The starting design is an 87-residue minibinder against a putative pre-16S rRNA nuclease from Betaproteobacteria.

Target sequence: MTQFNTYDLKEIIEKKGSVLAFDLGIKKIGVAVGNNVLKTSRNLITFYSKNKNQRIEKIKQLVNEWQPVYLVLGLPLNQDLSANDTTKFCINTAKDIEKNINLPIFFVNENYSSTSAEEFIKDLGNKKQKNNNALVDQVAANIILQSHFNEVEKQMRSLDA

Starting design: DDDDDEELEEKEKEHNEHISTLKEVKKNLKSKRLKRVVKRLIKILKKRFKKALKGGDLEDIDIYIIILKVLVRQIIASVLEKELEEQ

Predicted structure:
Amino acid sequence: MTQFNTYDLKEIIEKKGSVLAFDLGIKKIGVAVGNNVLKTSRNLITFYSKNKNQRIEKIKQLVNEWQPVYLVLGLPLNQDLSANDTTKFCINTAKDIEKNINLPIFFVNENYSSTSAEEFIKDLGNKKQKNNNALVDQVAANIILQSHFNEVEKQMRSLDA
Amino acid sequence: DDDDDEELEEKEKEHNEHISTLKEVKKNLKSKRLKRVVKRLIKILKKRFKKALKGGDLEDIDIYIIILKVLVRQIIASVLEKELEEQ
């Protein structure tokens, strides 16, 4: 059985080097590269794929070229944090990547990073939230990667305190 | 099937471990307001896990667990940061 691995941030803090991030769409995939020592990120390319095999082969090519120490993927969710078809696509694509590329994979969700935890939980419990089932827009790959670096920095500060 | 039963048991154990982590965070919070936020999150997550179990689809349960991992990590960090800001 293939085991899907999502690593704890502590386990990857000591891995220094390049990181690739992906904004996974069914047809269009945004790619960013960054340096986890400098905590910098930039968009690299956007590519299109017709099927799973083309998508995985392009990702393998990028991994071979950039030699990242781990990968970061956006995890889109509905506003109520339930899964949708895009969520399932992203998770299944991550499983395909894991089968073909032996690197740690980290998911980042951007839906509510700027909202207070209190407002977030209130929104989850609200029955009227159904009117806000609009799809949450996917975030550009460099923003996904920068959000990951910001999360790592916050965790490091918590450990020092 | 024995493999399915063993996988389901592992998913239930993982769910329970994440819920236990949230309960520990709640216990250590000073803010009554933030305790109520975490308590409500625990209630929502337990309800979603029960619904996933009732559906009986191992893929749906696996998807729930992946989402749980991401959310627990990010929400705990947000709640602890908010408590520090309020002090």
């Amino acid at each position: 059985m293939t085991q899907f691995n999502t690593y704890d941030l502590k386990e990857i803090i000591e891995k220094k080097g390049s990181v690739l991030a992906f904004d996974l769409g069914i047809k269009k995939i945004g790619v960013a590269v960054g340096n986890n020592v400098l905590k910098t990120s930039r968009n690299l390319i956007t590519f299109y794929s017709k099927n799973k095999n083309q998508r995985i082969e392009k990702i393998k090519q990028l991994v071979n070229e950039w030699q990242p120490v781990y990968l970061v993927l956006g995890l889109p969710l509905n506003q109520d944090l339930s899964a949708n078809d895009t969520t399932k696509f992203c998770i299944n694509t991550a499983k395909d990547i894991e089968k073909n590329i032996n690197l740690p994979i980290f998911f980042v969700n951007e839906n509510y990073s700027s909202t207070s935890a209190e407002e977030f939980i209130k929104d989850l419990g609200n029955k009227k939230q159904k009117n806000n089932n609009a799809l949450v827009d996917q975030v550009a790959a460099n923003i996904i990667l920068q959000s990951h670096f910001n999360e790592v920095e916050k965790q490091m500060r918590s450990l020092d305190a | 099937d024995d493999d399915d039963d063993e996988e389901l048991e592992e998913k239930e154990k993982e769910h329970n471990e994440h819920i236990s982590t949230l309960k520990e965070v709640k216990k250590n919070l000073k803010s009554k307001r933030l305790k109520r936020v975490v308590k409500r999150l625990i209630k929502i997550l337990k309800k979603r896990f029960k619904k996933a179990l009732k559906g009986g689809d191992l893929e749906d349960i696996d998807i729930y667990i992946i989402i749980l991992k991401v959310l627990v990590r990010q929400i705990i960090a947000s709640v602890l940061e908010k408590e520090l800001e309020e002090q």

All structures and binding effects described here are computed, not measured.

Two binder helices form the interface. Helix 3 lays I63, I66, I67, V70 and L71 across a hydrophobic target surface that includes L75, L77, L81, I91 and F107. On either side, binder D62, R73 and E81 form salt bridges with target K95, E151 and K154, respectively. Helix 2 covers target I121 with V37, R40 and L41, while its R33 pairs with target E118.

## Round 1: I67L+V70W+E81Q

I67L+V70W+E81Q in the binder is predicted to weaken binding greatly. Binder L67 keeps the old contacts, but W70 reaches beyond target L75 and F107 to L77, V108 and N109. Binder Q81 trades the salt bridge with target K154 for a hydrogen bond to S158. The pose shifts and binder R33 loses target E118, perhaps because tryptophan needs more room than the site offers. The starting design is retained.

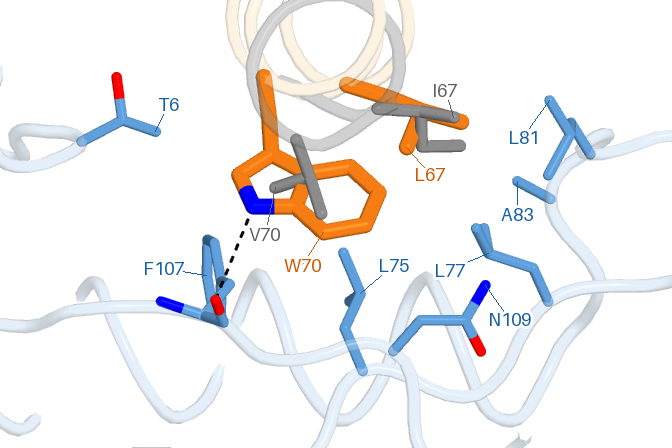
V70W and I67L near target L75, L77, A83 and F107, with old side chains gray, new ones orange and target residues blue. Dashes in these pictures mark polar contacts in a single prediction; the text goes by what most predictions agree on, which may be fewer bonds.

## Round 2: R33D+E59L+V70A

R33D+E59L+V70A is expected to weaken the complex severely and is dropped. No reliable pose emerges, so any explanation rests on the old contacts. Aspartate at binder 33 could repel target E118, and alanine at 70 would cover less of target L75 and F107. Binder E59 only grazes target N92 beforehand.

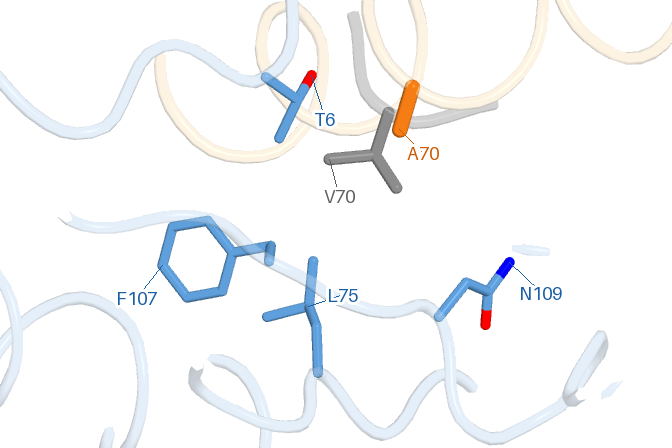
V70A with target L75, F107 and N109.

## Round 3: D62N+R73S

Once D62N+R73S is introduced, predicted binding becomes weaker. Binder N62 loses the salt bridge to target K95. The short S73 gives up arginine's bridge to target E151, its packing against L9 and its hydrogen bond to the F107 backbone. New contacts farther along helix 3 apparently cannot compensate, and the starting design stays.

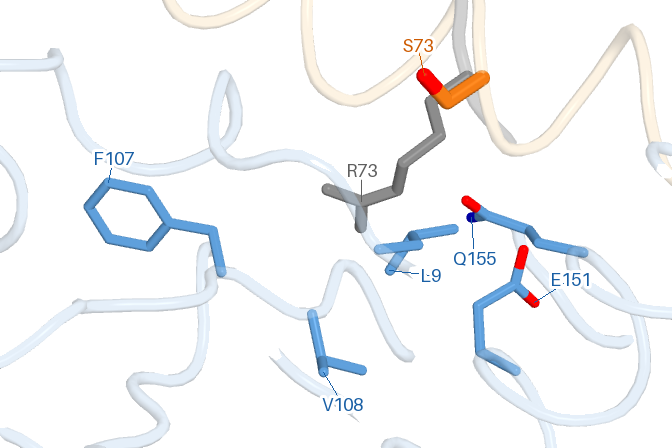
R73S with target L9, F107, E151 and Q155.

## Round 4: S78D+E81Y

S78D+E81Y strengthens computed binding to the target. Where serine hardly reaches target A117, binder D78 hydrogen-bonds to its backbone and to target Y112, and forms a salt bridge with K154. Binder Y81 lies against target K154 and R157, hydrogen-bonding to the latter. The edits may cooperate, with one taking over the charge pairing as the other adds an aromatic surface. Both are carried forward.

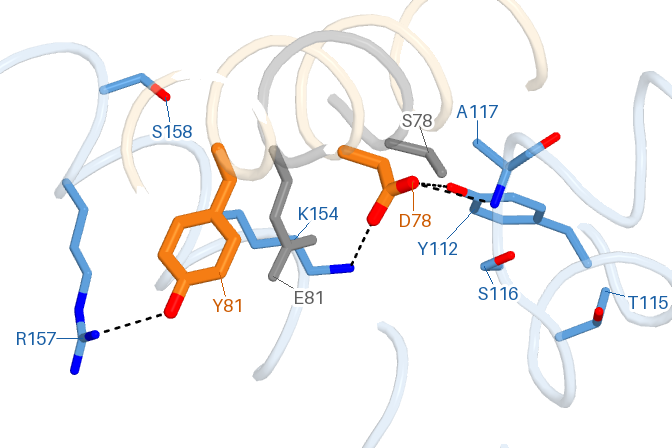
S78D and E81Y among target Y112, A117, K154 and R157.

## Round 5: R48Q+D62E

R48Q+D62E is expected to strengthen the complex. In the best design so far, binder R48 rests against target S82 and binder D62 has no stable partner. Glutamine now hydrogen-bonds to the backbone of target D80, and glutamate restores the bridge to target K95, plausibly through its longer reach. Both edits are kept, although their separate contributions are unknown.

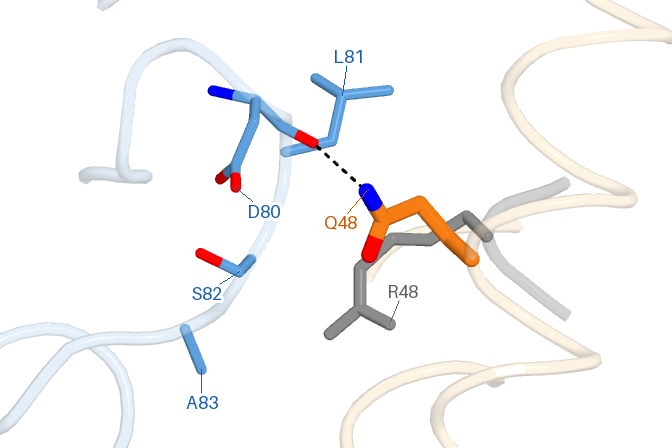
R48Q beside target D80, L81 and S82.

## Round 6: V37I+L41Y

With V37I+L41Y, the binder is predicted to be neither appreciably tighter nor weaker. Binder I37 loses valine's contacts with target A117, E118 and I121, while position 41 moves from target I121 to L81. The larger side chains seem to rearrange the packing without improving it, and the pair is set aside.

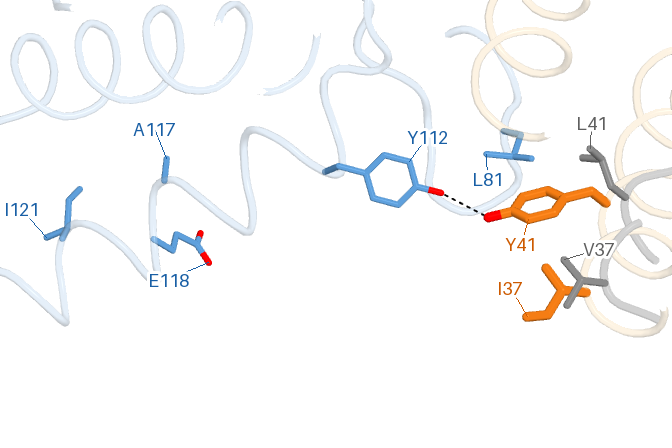
L41Y and V37I near target L81, A117, E118 and I121.

## Round 7: L41Y+I63V+A77T

L41Y+I63V+A77T in the binder strengthens modelled binding. With V37 retained, binder Y41 spans target L81, Y112, A117 and I121, hydrogen-bonding to Y112 and the A117 backbone. Binder T77 packs against target E151, K154 and Q155 and hydrogen-bonds to Q155, where alanine made little contact. Binder V63 keeps target I91 but releases K88. Both new hydroxyl-bearing residues may help by combining packing with hydrogen bonding. All three edits enter the best design so far.

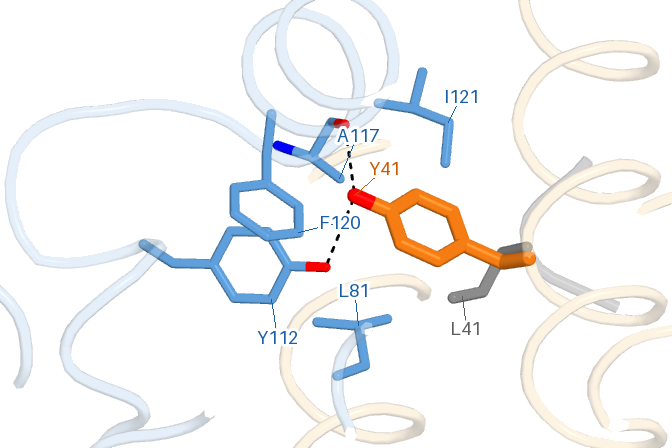
L41Y among target L81, Y112, A117 and I121.

## Round 8: Y41M+Q48H

Y41M+Q48H is expected to leave the complex about as stable and is not adopted. Binder M41 lacks tyrosine's hydrogen bonds but still touches target L81 and I121, and binder H48 preserves the bond to the backbone of target D80. Hydrophobic packing may therefore supply much of what position 41 needs.

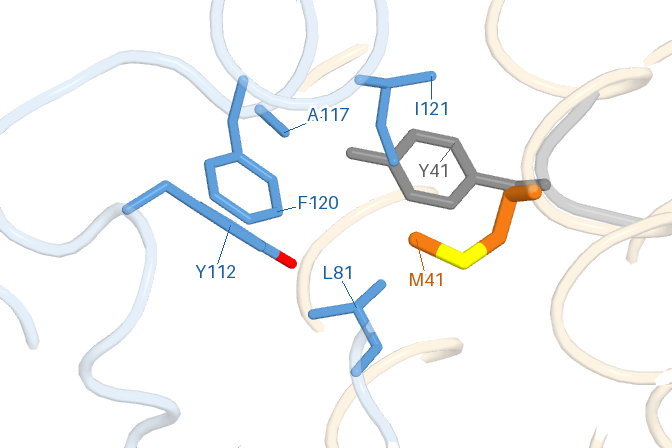
Y41M with target L81, Y112 and I121.

## Round 9: R40L+Y41D+E62D

Once R40L+Y41D+E62D is introduced, the design becomes a weaker binder in the prediction. Binder L40 still meets target I121, and binder D62 still pairs with target K95. At 41, aspartate hydrogen-bonds to target Y112 but abandons L81, A117 and I121. A short, charged group in this largely nonpolar site is a likely cause. The edits are discarded.

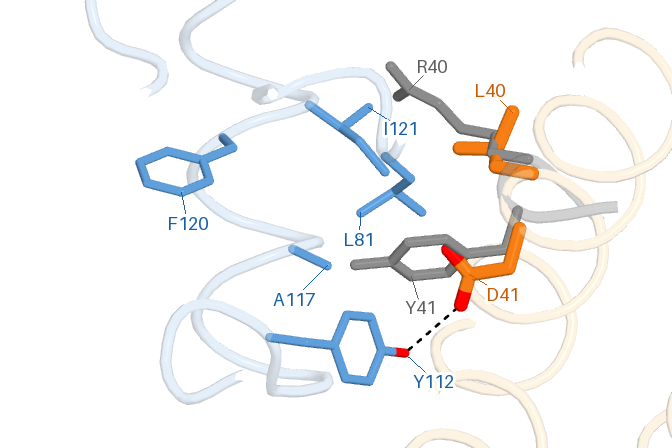
Y41D and R40L near target L81, Y112 and I121.

## Round 10: I67V+L80N

I67V+L80N leaves predicted binding essentially as it is. Binder V67 holds target L77 but loses A83 and T87, while binder position 80 remains at the fringe of the interface. Binder Y41 loses target Y112, and binder H18 gains target Y7, so gains may offset losses. Neither edit is kept.

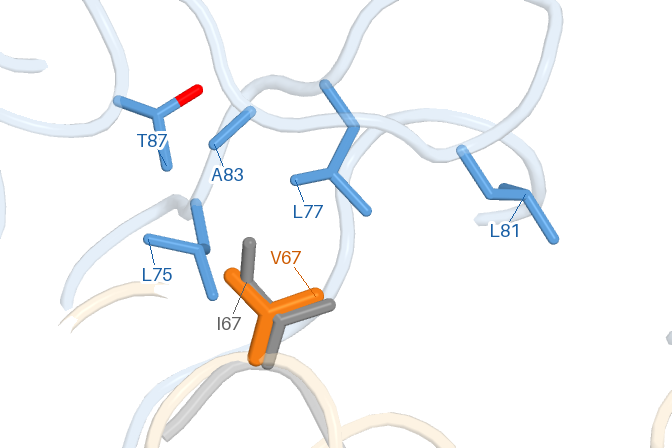
I67V with target L77, A83 and T87.

## Round 11: R33K+R40F+R73D

R33K+R40F+R73D is expected to weaken the complex and is rejected. Binder K33 and F40 preserve the contacts with target E118 and I121. Binder D73, however, loses the bridge to target E151 and the bond to the F107 backbone, and brings one acid near another. This echoes round 3, although lost contacts at binder Y41 may also contribute.

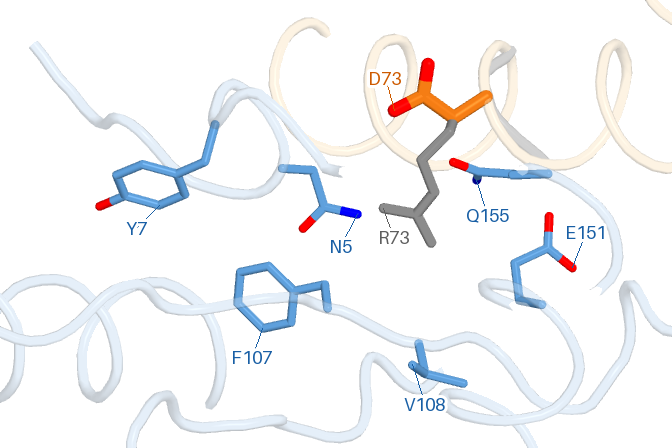
R73D with target Y7, F107 and E151.

## Round 12: Y81L+L84M

After Y81L+L84M, computed binding is weaker, so neither edit is retained. Binder L81 still contacts target K154 and R157, and binder M84 still contacts target A161. Binder T77 loses its packing against target E151, but the contacts do not clearly explain the result.

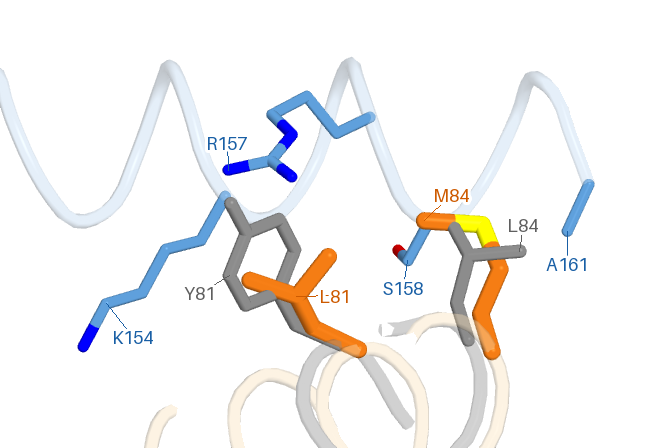
Y81L and L84M beside target K154, R157 and A161.

## Round 13: L34Y+L71F

L34Y+L71F in the binder is predicted to weaken binding sharply. Position 34 only brushes target E118 before and after. Binder F71 exchanges target Y112 for F120, while binder Y41 and V37 lose target Y112 and I121, respectively. The added ring may crowd the region where both helices meet the target. The pair is dropped.

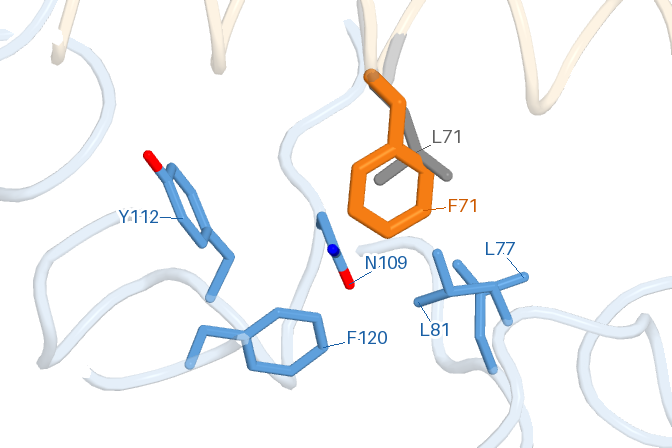
L71F among target L77, L81, Y112 and F120.

## Round 14: I44L+I67M

I44L+I67M is expected to weaken the complex and is not carried forward. Binder L44 settles against target L81, binder M67 keeps target L77 but loses A83 and T87, and binder V37 loses target I121. Valine at 67 sheds the same contacts in round 10 without an overall penalty, so that loss alone is an insufficient explanation.

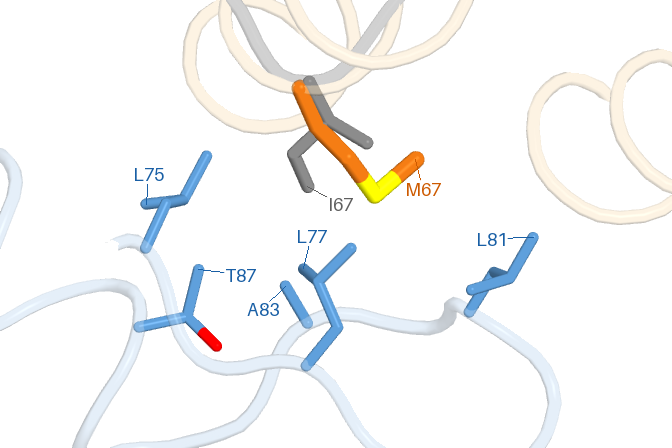
I67M with target L77, A83 and T87.

## Round 15: Q48I+D78E

Once Q48I+D78E is introduced, predicted affinity is about the same. Binder I48 replaces the bond to the target D80 backbone with packing against target L81. Binder E78 loses the bridge to target K154 and approaches the like-charged E118, but hydrogen-bonds to S116 and the backbones of A117 and E118. These exchanges may cancel, and the best design so far stays.

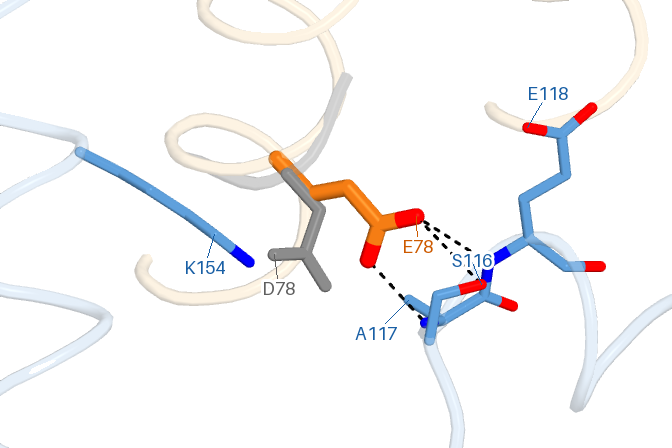
D78E with target S116, A117, E118 and K154.

## Round 16: Q48R+D78P+Y81F

Q48R+D78P+Y81F greatly weakens modelled binding and is discarded. Binder R48 gains a salt bridge to target D80, but position 78 loses its hold on target A117 and K154, and binder F81 makes only glancing contact. Proline lacks a backbone amide hydrogen and may distort helix 3, which could also explain why binder R33 and V37 lose contacts.

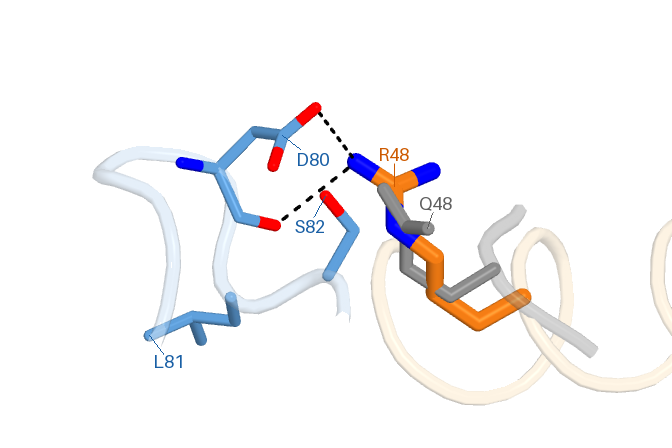
Q48R beside target D80, L81 and S82.

## Round 17: I44L+V70R+Y81W

I44L+V70R+Y81W is expected to weaken the complex drastically and is rejected. The binder cannot be placed with confidence, leaving its new contacts unknown. Arginine at 70 is a plausible cause, since it would put a long, charged side chain where valine fits against target L75 and F107, but the other edits may share responsibility.

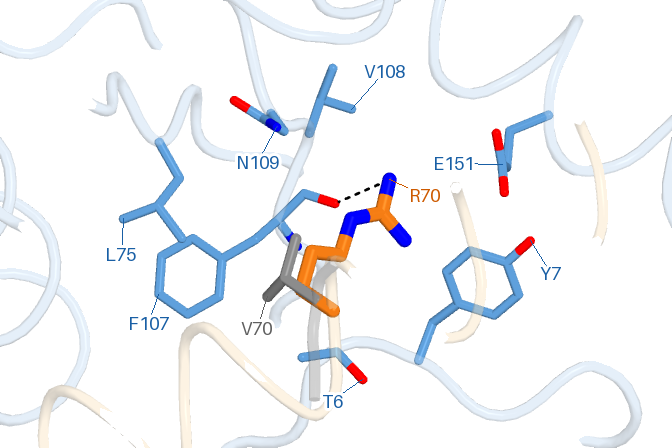
V70R with target L75, F107 and N109.

## Round 18: E62A+L71F

With E62A+L71F, the binder is predicted to hold the target more weakly, and the pair is dropped. Binder A62 cannot bridge to target K95. Binder F71 adds target F120 to its contacts, yet binder Y41 loses target L81 and Y112. As in round 13, phenylalanine seems to gain contact at a neighbour's expense.

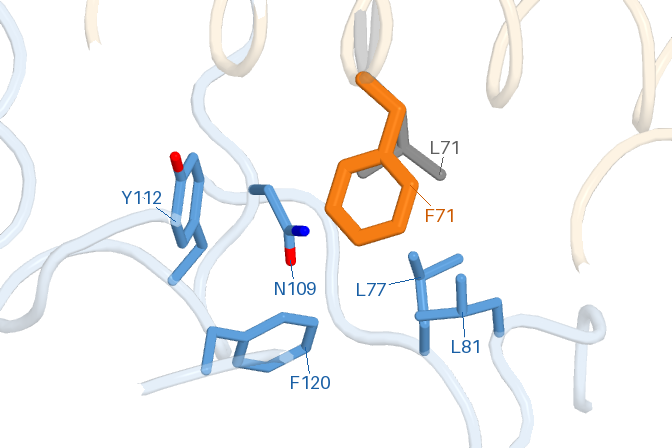
L71F with target L81, N109, Y112 and F120.

## The final design and what the target wants

The best design overall comes from round 7 and carries L41Y+R48Q+D62E+I63V+A77T+S78D+E81Y. Its predicted binding is far better than that of the starting design, and its interface is modelled with confidence.

Final design: DDDDDEELEEKEKEHNEHISTLKEVKKNLKSKRLKRVVKRYIKILKKQFKKALKGGDLEDIEVYIIILKVLVRQIITDVLYKELEEQ

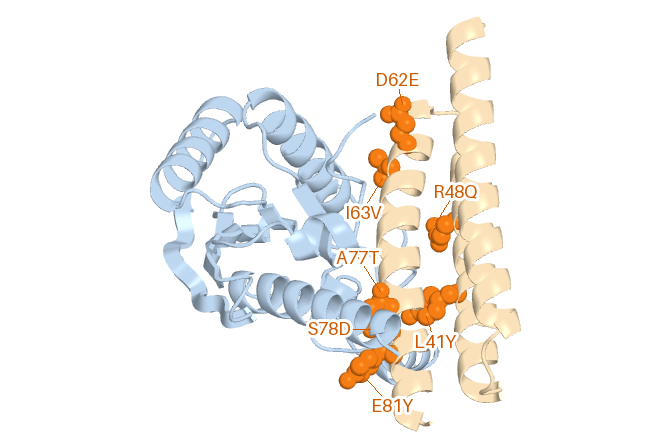
The whole final complex, with the target pale blue, the binder pale orange and side chains that differ from the start as orange spheres.

The predictions favor a core of moderately sized aliphatic residues at binder 63, 66, 67, 70 and 71, covering target L75, L77, L81, I91 and F107. Valine at 70 and leucine at 71 appear especially well matched. On helix 2, they favor valine at 37 and a large residue at 41, tyrosine or methionine, that reaches both target L81 and I121.

Around this core, the favored side chains are polar and complementary: glutamate at binder 62 for target K95, arginine at 73 for target E151 and the F107 backbone, and a positive charge at 33 for target E118. An acid at 78 engages the backbone of target A117, and glutamine at 48 that of target D80. Threonine at 77 and tyrosine at 81 extend the interface along the target helix bearing K154.

Because the edits come in groups, the cautions are inferences. The predictions disfavor tryptophan, alanine or arginine at binder 70, phenylalanine at 71, aspartate at 41, proline at 78, and removal of the charge pairs that flank the hydrophobic core.